Student: The target is the antitoxin HicB from Microbacteriaceae, possibly a single domain of it: MIRKLEATAIRDGKWWFIQIPELDTVGQARRISEIDDAAHEVAALWLNVDPSEVEVSVTVLIPDDVKSLWSVANEQESTAREAVKEAARLRREAVRMLADRGITQRDSARLLGLSTQRVNQLTHS

The starting antibody Fv, numbered sequentially along each chain, is: VH: EVQLVESGGGLVQPGGSLRLSCAASGFSSSIKGYHWVRQSPGKGLEWVARITTSDGRTRYADSVKGRFTISADTSKNTAYLQMNSLRAEDTAIYYCSRKSFDNLGAFAYWGQGTLVTVSS VL: DIQMTQSPILLSASVGDRVTITCRASQDVENFLAWYQQRTNGSPRLLIYSASRLQSGVPSRFSGSRSGTDFTLTISSLQPEDIADYYCQQLHSQILTFGAGTKVEIK

Predicted starting complex, target first:
């Protein structure tokens, strides 16, 4: 029977701190490439079992300030995409309002500074 | 506020028994383990026992093995130390503590302690 | 069990002095070493974790270092409020052990 554990790792100073909450214990690794082996070794030692009897799945955490900045960047991109989408909706609405007043697509193009082709695209989109 | 509060200390004769409690409150996540650490006059701090709440695994210092039993009730966020066959050298302040994962397992959380006196 | 040999047992110094407390582990404990302060009638307080990392809220005059199995707690400029007992502790094994403690006093 293989016991399966979850661990997390976070950078603190020059080291990666490994946390294995289910065992109420911790480990450390110098390099990110060593984290999986370090976690597995600590778990086997703490359970006092052969290493083949345990598997450890490690999630390496992004530093909080980096994660926050990345989140802000993604939110700004989302806001810009929604602004572009709203602008397109408003342009279609403007063309429709001119058409409702009986203004031809050619005259609407002149009023909006667009080609007649573009006005037609907005009418039928 | 994060707190550990010990209770159940008192005066007991050699050979007697006491049961200590440690009530935990204010922690944002489930408690994964409890530790008892004692301090006697002139001897300093001595780790006594721990329990891991996920599977109930325990460890004891040699000085108390066979006489003390640590347990926990996760539904109450409470740990216990059943102390049997008490001896004069068990006279100490008993602290409850828990590890901090962010501090590489160091004991960042301590209660105020409860005094156990074993005397005729 | 891993033995922690702490020295000195008693340290008398003047305000402003640089003071040093040492612990030697009987076997390799890597960075699994903590330092605690305990004032009269108080509970232990974590000062240093991972041998050299300063706990939040601890004054910067405290520092820790490691050389192999030898560990050092340094107070760069002793203050009156630093009168306390100090303990090292290894956290490498499942059986946790403390040093015997160092009493720091002002002469």
């Amino acid at each position: 029977m293989i016991r399966k554990l979850e661990a997390t790792a976070i950078r603190d100073g020059k080291w990666w701190f490994i946390q294995i909450p289910e065992l109420d214990t911790v480990g450390q690794a110098r390099r990110i490439s060593e984290i999986d082996d370090a976690a597995h070794e600590v778990a086997a030692l703490w359970l006092n079992v052969d290493p083949s009897e345990v598997e450890v799945s490690v999630t390496v955490l992004i530093p909080d300030d980096v994660k926050s900045l990345w989140s802000v960047a993604n939110e700004q991109e989302s806001t810009a995409r929604e602004a572009v989408k709203e602008a397109a909706r408003l342009r279609r609405e403007a063309v429709r309002m001119l058409a409702d007043r009986g203004i031809t697509q050619r005259d609407s193009a002149r009023l909006l500074g667009l080609s007649t082709q573009r006005v037609n695209q907005l009418t039928h989109s | 506020e994060v707190q550990l509060v010990e209770s159940g200390g008192g005066l007991v004769q050699p050979g007697g028994s006491l049961r200590l409690s440690c009530a935990a409150s204010g922690f944002s996540s489930s408690i994964k383990g409890y530790h008892w650490v004692r301090q006697s006059p002139g001897k300093g701090l001595e780790w006594v026992a721990r329990i891991t709440t996920s599977d109930g695994r325990t460890r004891y210092a040699d000085s108390v093995k066979g006489r003390f039993t640590i347990s926990a009730d996760t539904s109450k966020n409470t740990a216990y130390l059943q102390m049997n066959s008490l001896r004069a050298e068990d006279t100490a302040i008993y602290y409850c503590s828990r590890k901090s994962f962010d501090n590489l397992g160091a004991f960042a959380y301590w209660g105020q302690g409860t005094l156990v006196t074993v005397s005729s | 069990d891993i033995q922690m040999t702490q020295s000195p047992i008693l340290l008398s110094a003047s305000v402003g002095d640089r003071v040093t407390i040492t612990c030697r582990a009987s076997q390799d404990v890597e960075n699994f070493l903590a330092w605690y302060q305990q004032r009269t009638n108080g509970s232990p307080r974590l000062l240093i974790y991972s041998a050299s990392r300063l706990q939040s809220g601890v004054p910067s005059r405290f520092s820790g270092s490691r050389s192999g199995t030898d560990f050092t707690l340094t107070i760069s400029s002793l203050q009156p409020e630093d009168i306390a007992d100090y303990y090292c502790q290894q956290l490498h094994s499942q059986i946790l052990t403390f040093g015997a403690g160092t009493k720091v006093e002002i002469k």

Tutor: All the structures and binding effects we discuss are computed, with none measured.

Student: Would VH F101A likely compromise the binder's hold on the target?

Tutor: Yes, it is predicted to compromise it severely. In CDR-H3, Phe101 lies against target Gln19, Pro21 and Asp24, and its backbone hydrogen-bonds to Gln19. With alanine, no reliable binding arrangement emerges, which suggests that a methyl group cannot replace the ring's broad surface. Phe101 stays.

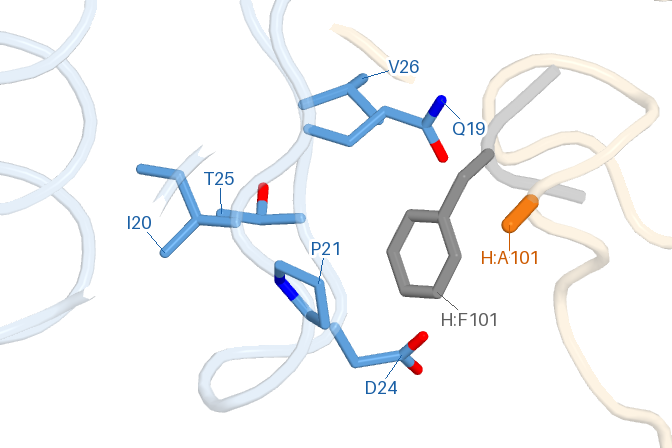
VH F101A near target Gln19, Pro21 and Asp24, with the old side chain gray, the new one orange and target residues blue. These views use one predicted model apiece and draw its polar contacts as dashes; a bond that most other predictions lack is treated as absent in the text.

Student: What happens to affinity when VH S54R is introduced?

Tutor: Predicted affinity falls. Ser54 in CDR-H2 touches target Glu22 and hydrogen-bonds to its backbone. The arginine candidate cannot be placed with confidence, but a long, positive side chain may fit poorly so near target Arg3. The serine remains.

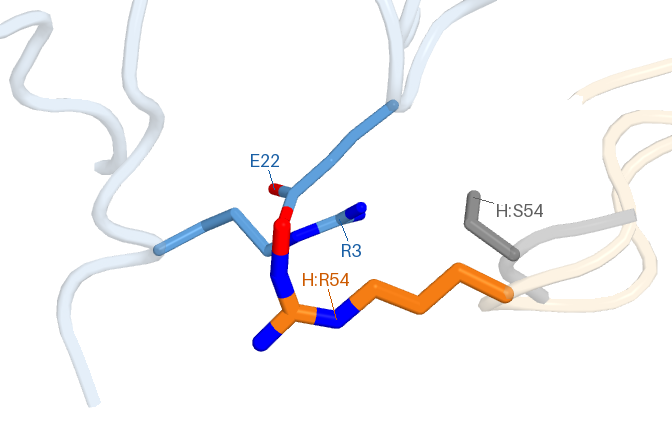
VH S54R beside target Arg3 and Glu22.

Student: Explain what VH G105F does to binding.

Tutor: It enhances predicted binding. Gly105 in CDR-H3 only grazes target Val26, whereas phenylalanine covers Phe17, Gln19 and Val26, probably filling a largely hydrophobic space on the target's strands. Other contacts shift: VH Ser54 and Asp55 gain contacts with target Arg3, and VH Phe101 lets go of target Gln19. This candidate becomes the parent, the design that further changes build on.

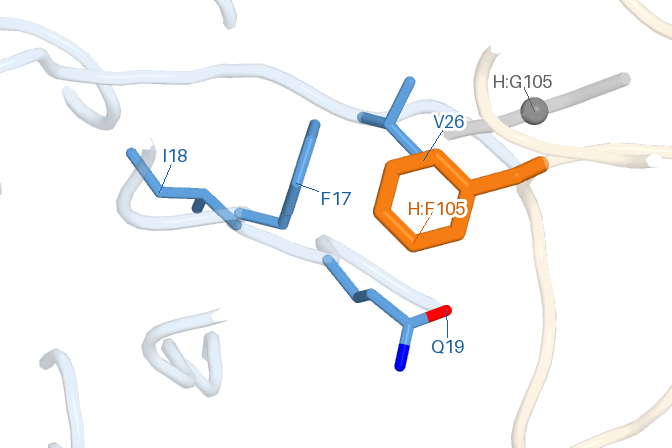
VH G105F with target Phe17, Gln19 and Val26.

Student: Would the binder bind better or worse after VH R50Y?

Tutor: Neither; it is expected to be similar. Arg50 in CDR-H2 hardly reaches target Leu23 and Trp46. Tyrosine hydrogen-bonds to the Leu23 backbone and rests against Asp24, but VH Ser54 and Arg57 lose hydrogen bonds to target Arg3 and Leu47, respectively. Gains and losses may cancel, and the parent keeps arginine.

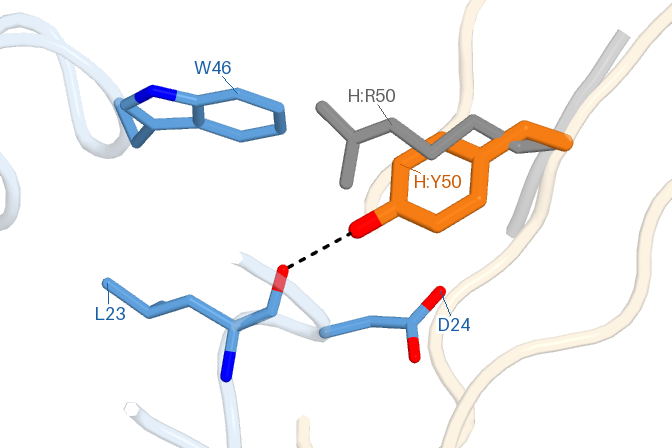
VH R50Y among target Leu23, Asp24 and Trp46.

Student: Would the VH L104H candidate bind more weakly than the parent, or more strongly?

Tutor: Far more weakly, by prediction. Leu104 in CDR-H3 nestles against target Gln19 and Pro21, with a backbone hydrogen bond to Gln19. Histidine yields no trustworthy model of the complex. Its flat, polar ring perhaps suits this spot less well than a branched hydrocarbon, so leucine is retained.

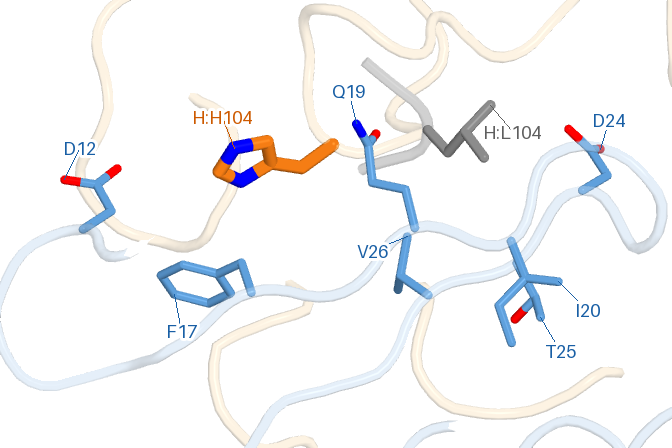
VH L104H laid onto the parent's pose, with target Phe17, Gln19, Asp24 and Val26.

Student: Any binding benefit from VH F105N?

Tutor: None; it is a large predicted liability. Asparagine still touches target Phe17 and Val26 but gives up Gln19, and VL Asn31 loses contact with target Phe17. A small polar amide probably covers this patch much less well than the ring. Phe105 stays.

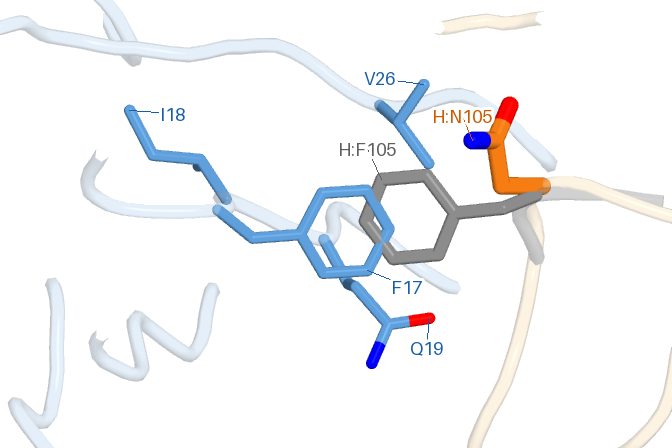
VH F105N facing target Phe17, Gln19 and Val26.

Student: Would VH K32Y likely loosen the binder's hold?

Tutor: Unlikely; the modelled hold tightens. Lys32 in CDR-H1 contacts only target Pro21 in the parent, while tyrosine spans Pro21 and Glu22. Aromatic rings often sit well against proline, which may help here. Elsewhere, VH Arg50 gains a salt bridge and hydrogen bond with target Asp24, and VL Gln94 bonds to the target Trp46 backbone, though VH Asp102 loses its backbone bond to target Gln19. Tyr32 joins Phe105 in the new parent.

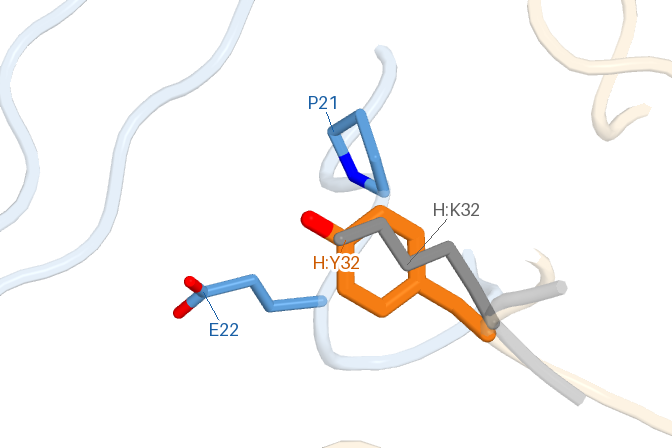
VH K32Y next to target Pro21 and Glu22.

Student: What happens to affinity with VL S50R?

Tutor: Computed affinity rises. Ser50 in CDR-L2 touches target Phe17. Arginine keeps that contact and extends to target Asp12, forming a salt bridge, a plausible source of the gain. VL Phe32 also picks up target Phe17, while VL Arg53 stops packing against Asp12. This change is carried forward too.

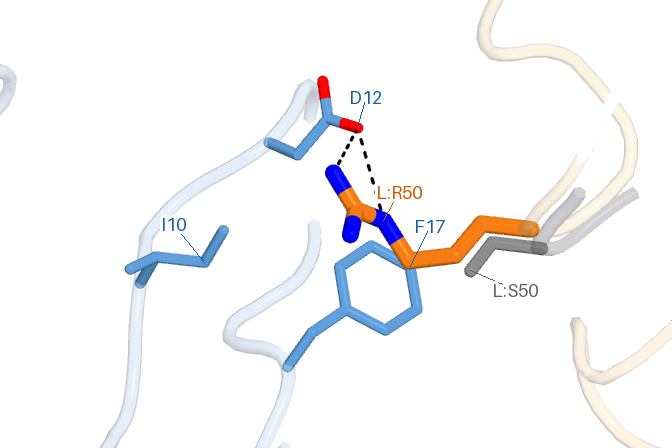
VL S50R with target Ile10, Asp12 and Phe17.

Student: Explain what VH F105L does to binding.

Tutor: It greatly impairs predicted binding. Leucine retains target Phe17 and Val26 but misses Gln19, and VH Arg50 and Lys99 lose their hydrogen bonds to the target Asp24 backbone. Being hydrophobic is apparently not enough here; the ring's reach and flat shape may matter as well. The parent stands.

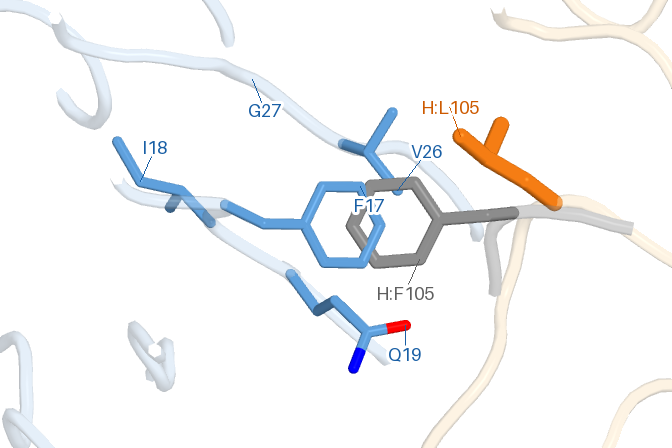
VH F105L near target Phe17, Gln19 and Val26.

Student: Would binding be better or worse after VH R50F?

Tutor: Neither; the prediction is about the same. Arg50 now has a salt bridge to target Asp24 and a hydrogen bond to its backbone. Phenylalanine trades these for packing against Asp24 and Trp46, while VH Thr52 and Arg59 gain hydrogen bonds to the target backbone and VL Gln94 loses its own. As with tyrosine, different contacts seem to serve equally well. Arginine remains.

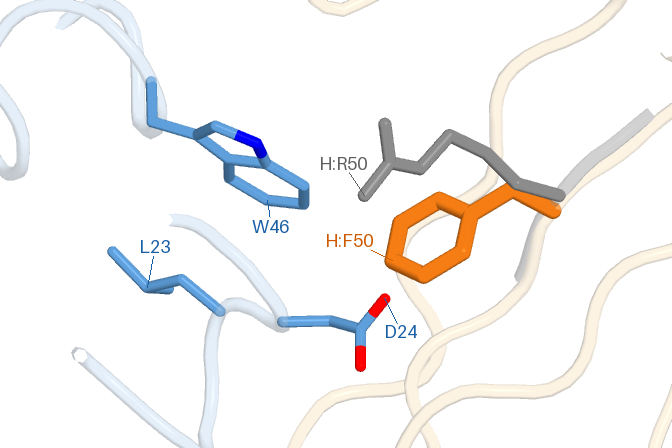
VH R50F beside target Leu23, Asp24 and Trp46.

Student: Would the VH K99N candidate be a weaker or stronger binder than the parent?

Tutor: Much weaker, the prediction says. Lys99 in CDR-H3 lies along target Asp24, forms a salt bridge with it and hydrogen-bonds to its backbone. Asparagine leaves the binding arrangement uncertain. Being shorter and neutral, it presumably supplies neither the reach nor the charge, so lysine is kept.

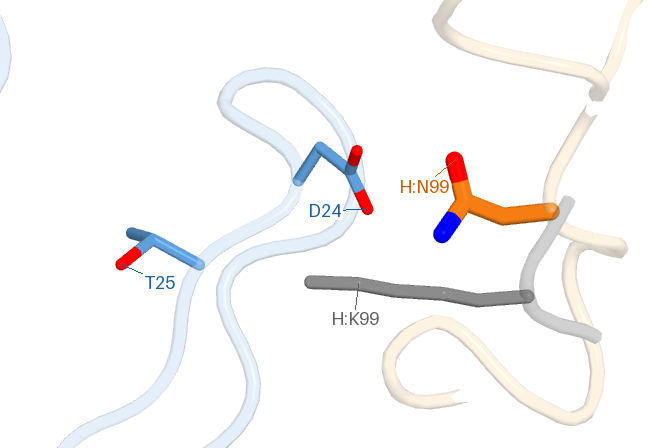
VH K99N with target Asp24 and Thr25.

Student: Any benefit from VH F105Q?

Tutor: None. It is a major liability in the model. Although longer than asparagine, glutamine likewise contacts target Phe17 and Val26 without Gln19. VH Arg50 also loses its salt bridge and hydrogen bond with target Asp24. A flexible amide seems a poor substitute for the ring, which stays.

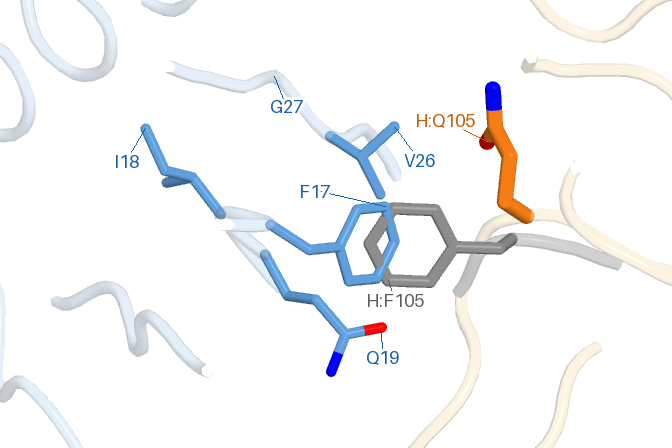
VH F105Q alongside target Phe17, Gln19 and Val26.

Student: Would VL S93F likely compromise the hold on the target?

Tutor: Unlikely; the predicted hold stays about the same. Ser93 in CDR-L3 merely brushes target Trp46, and phenylalanine does no more. A larger hydrophobic group probably adds little unless it can settle against the target. The parent keeps serine.

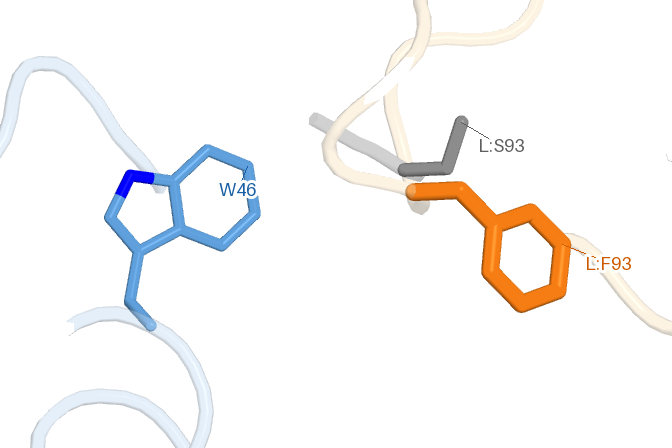
VL S93F near target Trp46.

Student: What happens to affinity when VL N31S goes in?

Tutor: Predicted affinity holds steady. Asn31 in CDR-L1 touches target Phe17 and hydrogen-bonds to Gln28. Serine does both and adds a bond from its own backbone to Gln28, without an evident advantage. Either small polar residue seems adequate, and asparagine remains.

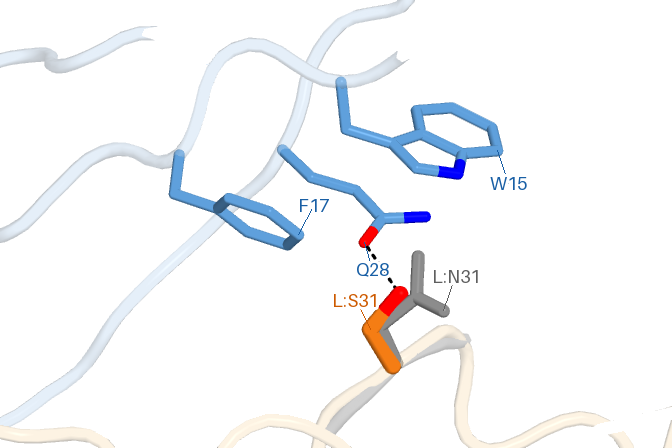
VL N31S with target Trp15, Phe17 and Gln28.

Student: Explain the effect of VH G33H on binding.

Tutor: It impairs modelled binding. Gly33 in CDR-H1 has only a glancing contact with target Asp24. Histidine meets Glu22 and Asp24 and hydrogen-bonds to the Pro21 backbone. However, VH Tyr32 comes away from target Pro21 and Glu22, and VH Arg50 loses its bond to the Asp24 backbone. The added bulk appears to displace a useful neighbour, so glycine stays.

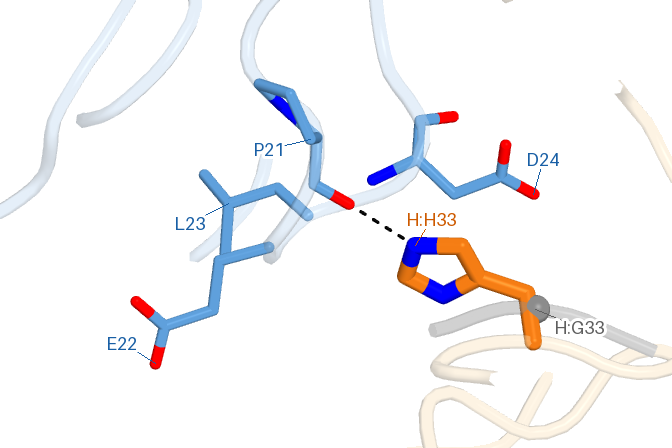
VH G33H among target Pro21, Glu22 and Asp24.

Student: Would the binder bind better or worse after VH F105I?

Tutor: Worse, going by the prediction. Isoleucine keeps target Phe17 and Val26 but again lacks the Gln19 contact, and VH Arg50 loses its polar links to target Asp24. This fits a preference for the ring, though the contacts do not clearly explain why the setback is smaller than with leucine. The parent is unchanged.

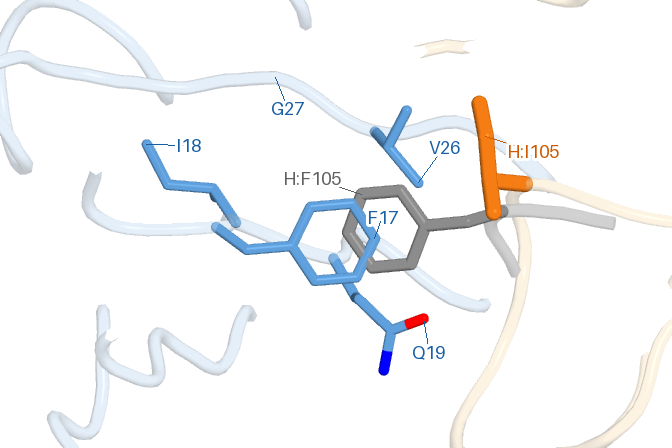
VH F105I facing target Phe17, Gln19 and Val26.

Student: Which design comes out best overall?

Tutor: The one carrying VH G105F, VH K32Y and VL S50R. It is predicted to bind far better than the start, and its interface is modelled with confidence. Its sequence is: VH: EVQLVESGGGLVQPGGSLRLSCAASGFSSSIYGYHWVRQSPGKGLEWVARITTSDGRTRYADSVKGRFTISADTSKNTAYLQMNSLRAEDTAIYYCSRKSFDNLFAFAYWGQGTLVTVSS VL: DIQMTQSPILLSASVGDRVTITCRASQDVENFLAWYQQRTNGSPRLLIYRASRLQSGVPSRFSGSRSGTDFTLTISSLQPEDIADYYCQQLHSQILTFGAGTKVEIK

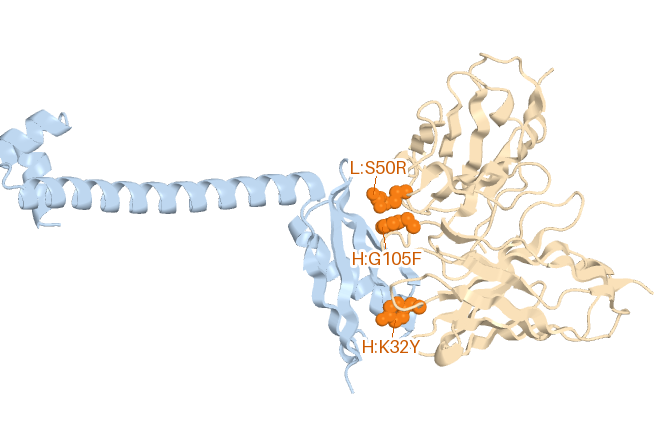
The whole final complex, with the target pale blue, the binder pale orange and the side chains that differ from the start as orange spheres.

Student: So what does this target want from a binder?

Tutor: The predictions favor a CDR-H3 that lays hydrophobic side chains over target Phe17, Gln19, Pro21 and Val26. That means phenylalanine at VH 101, leucine at VH 104 and phenylalanine at VH 105, the only residue tried there that also reaches Gln19. Tyrosine at VH 32 extends the cover to target Pro21 and Glu22.

They also favor long, positive side chains facing the target's aspartates: VH Lys99 at Asp24 and VL Arg50 at Asp12. Not every salt bridge seems essential, since VH 50 tolerates aromatic residues in place of arginine. VL 31 accepts serine and VL 93 phenylalanine, both without predicted gain.

The predictions argue against shrinking VH Phe101, putting histidine at VH 104, swapping VH Phe105 for an amide or aliphatic side chain, or replacing VH Lys99 with a short, neutral one. VH Gly33 and Ser54 look best left small, and the histidine at VH 33 suggests why: new contacts can come at the cost of better ones next door.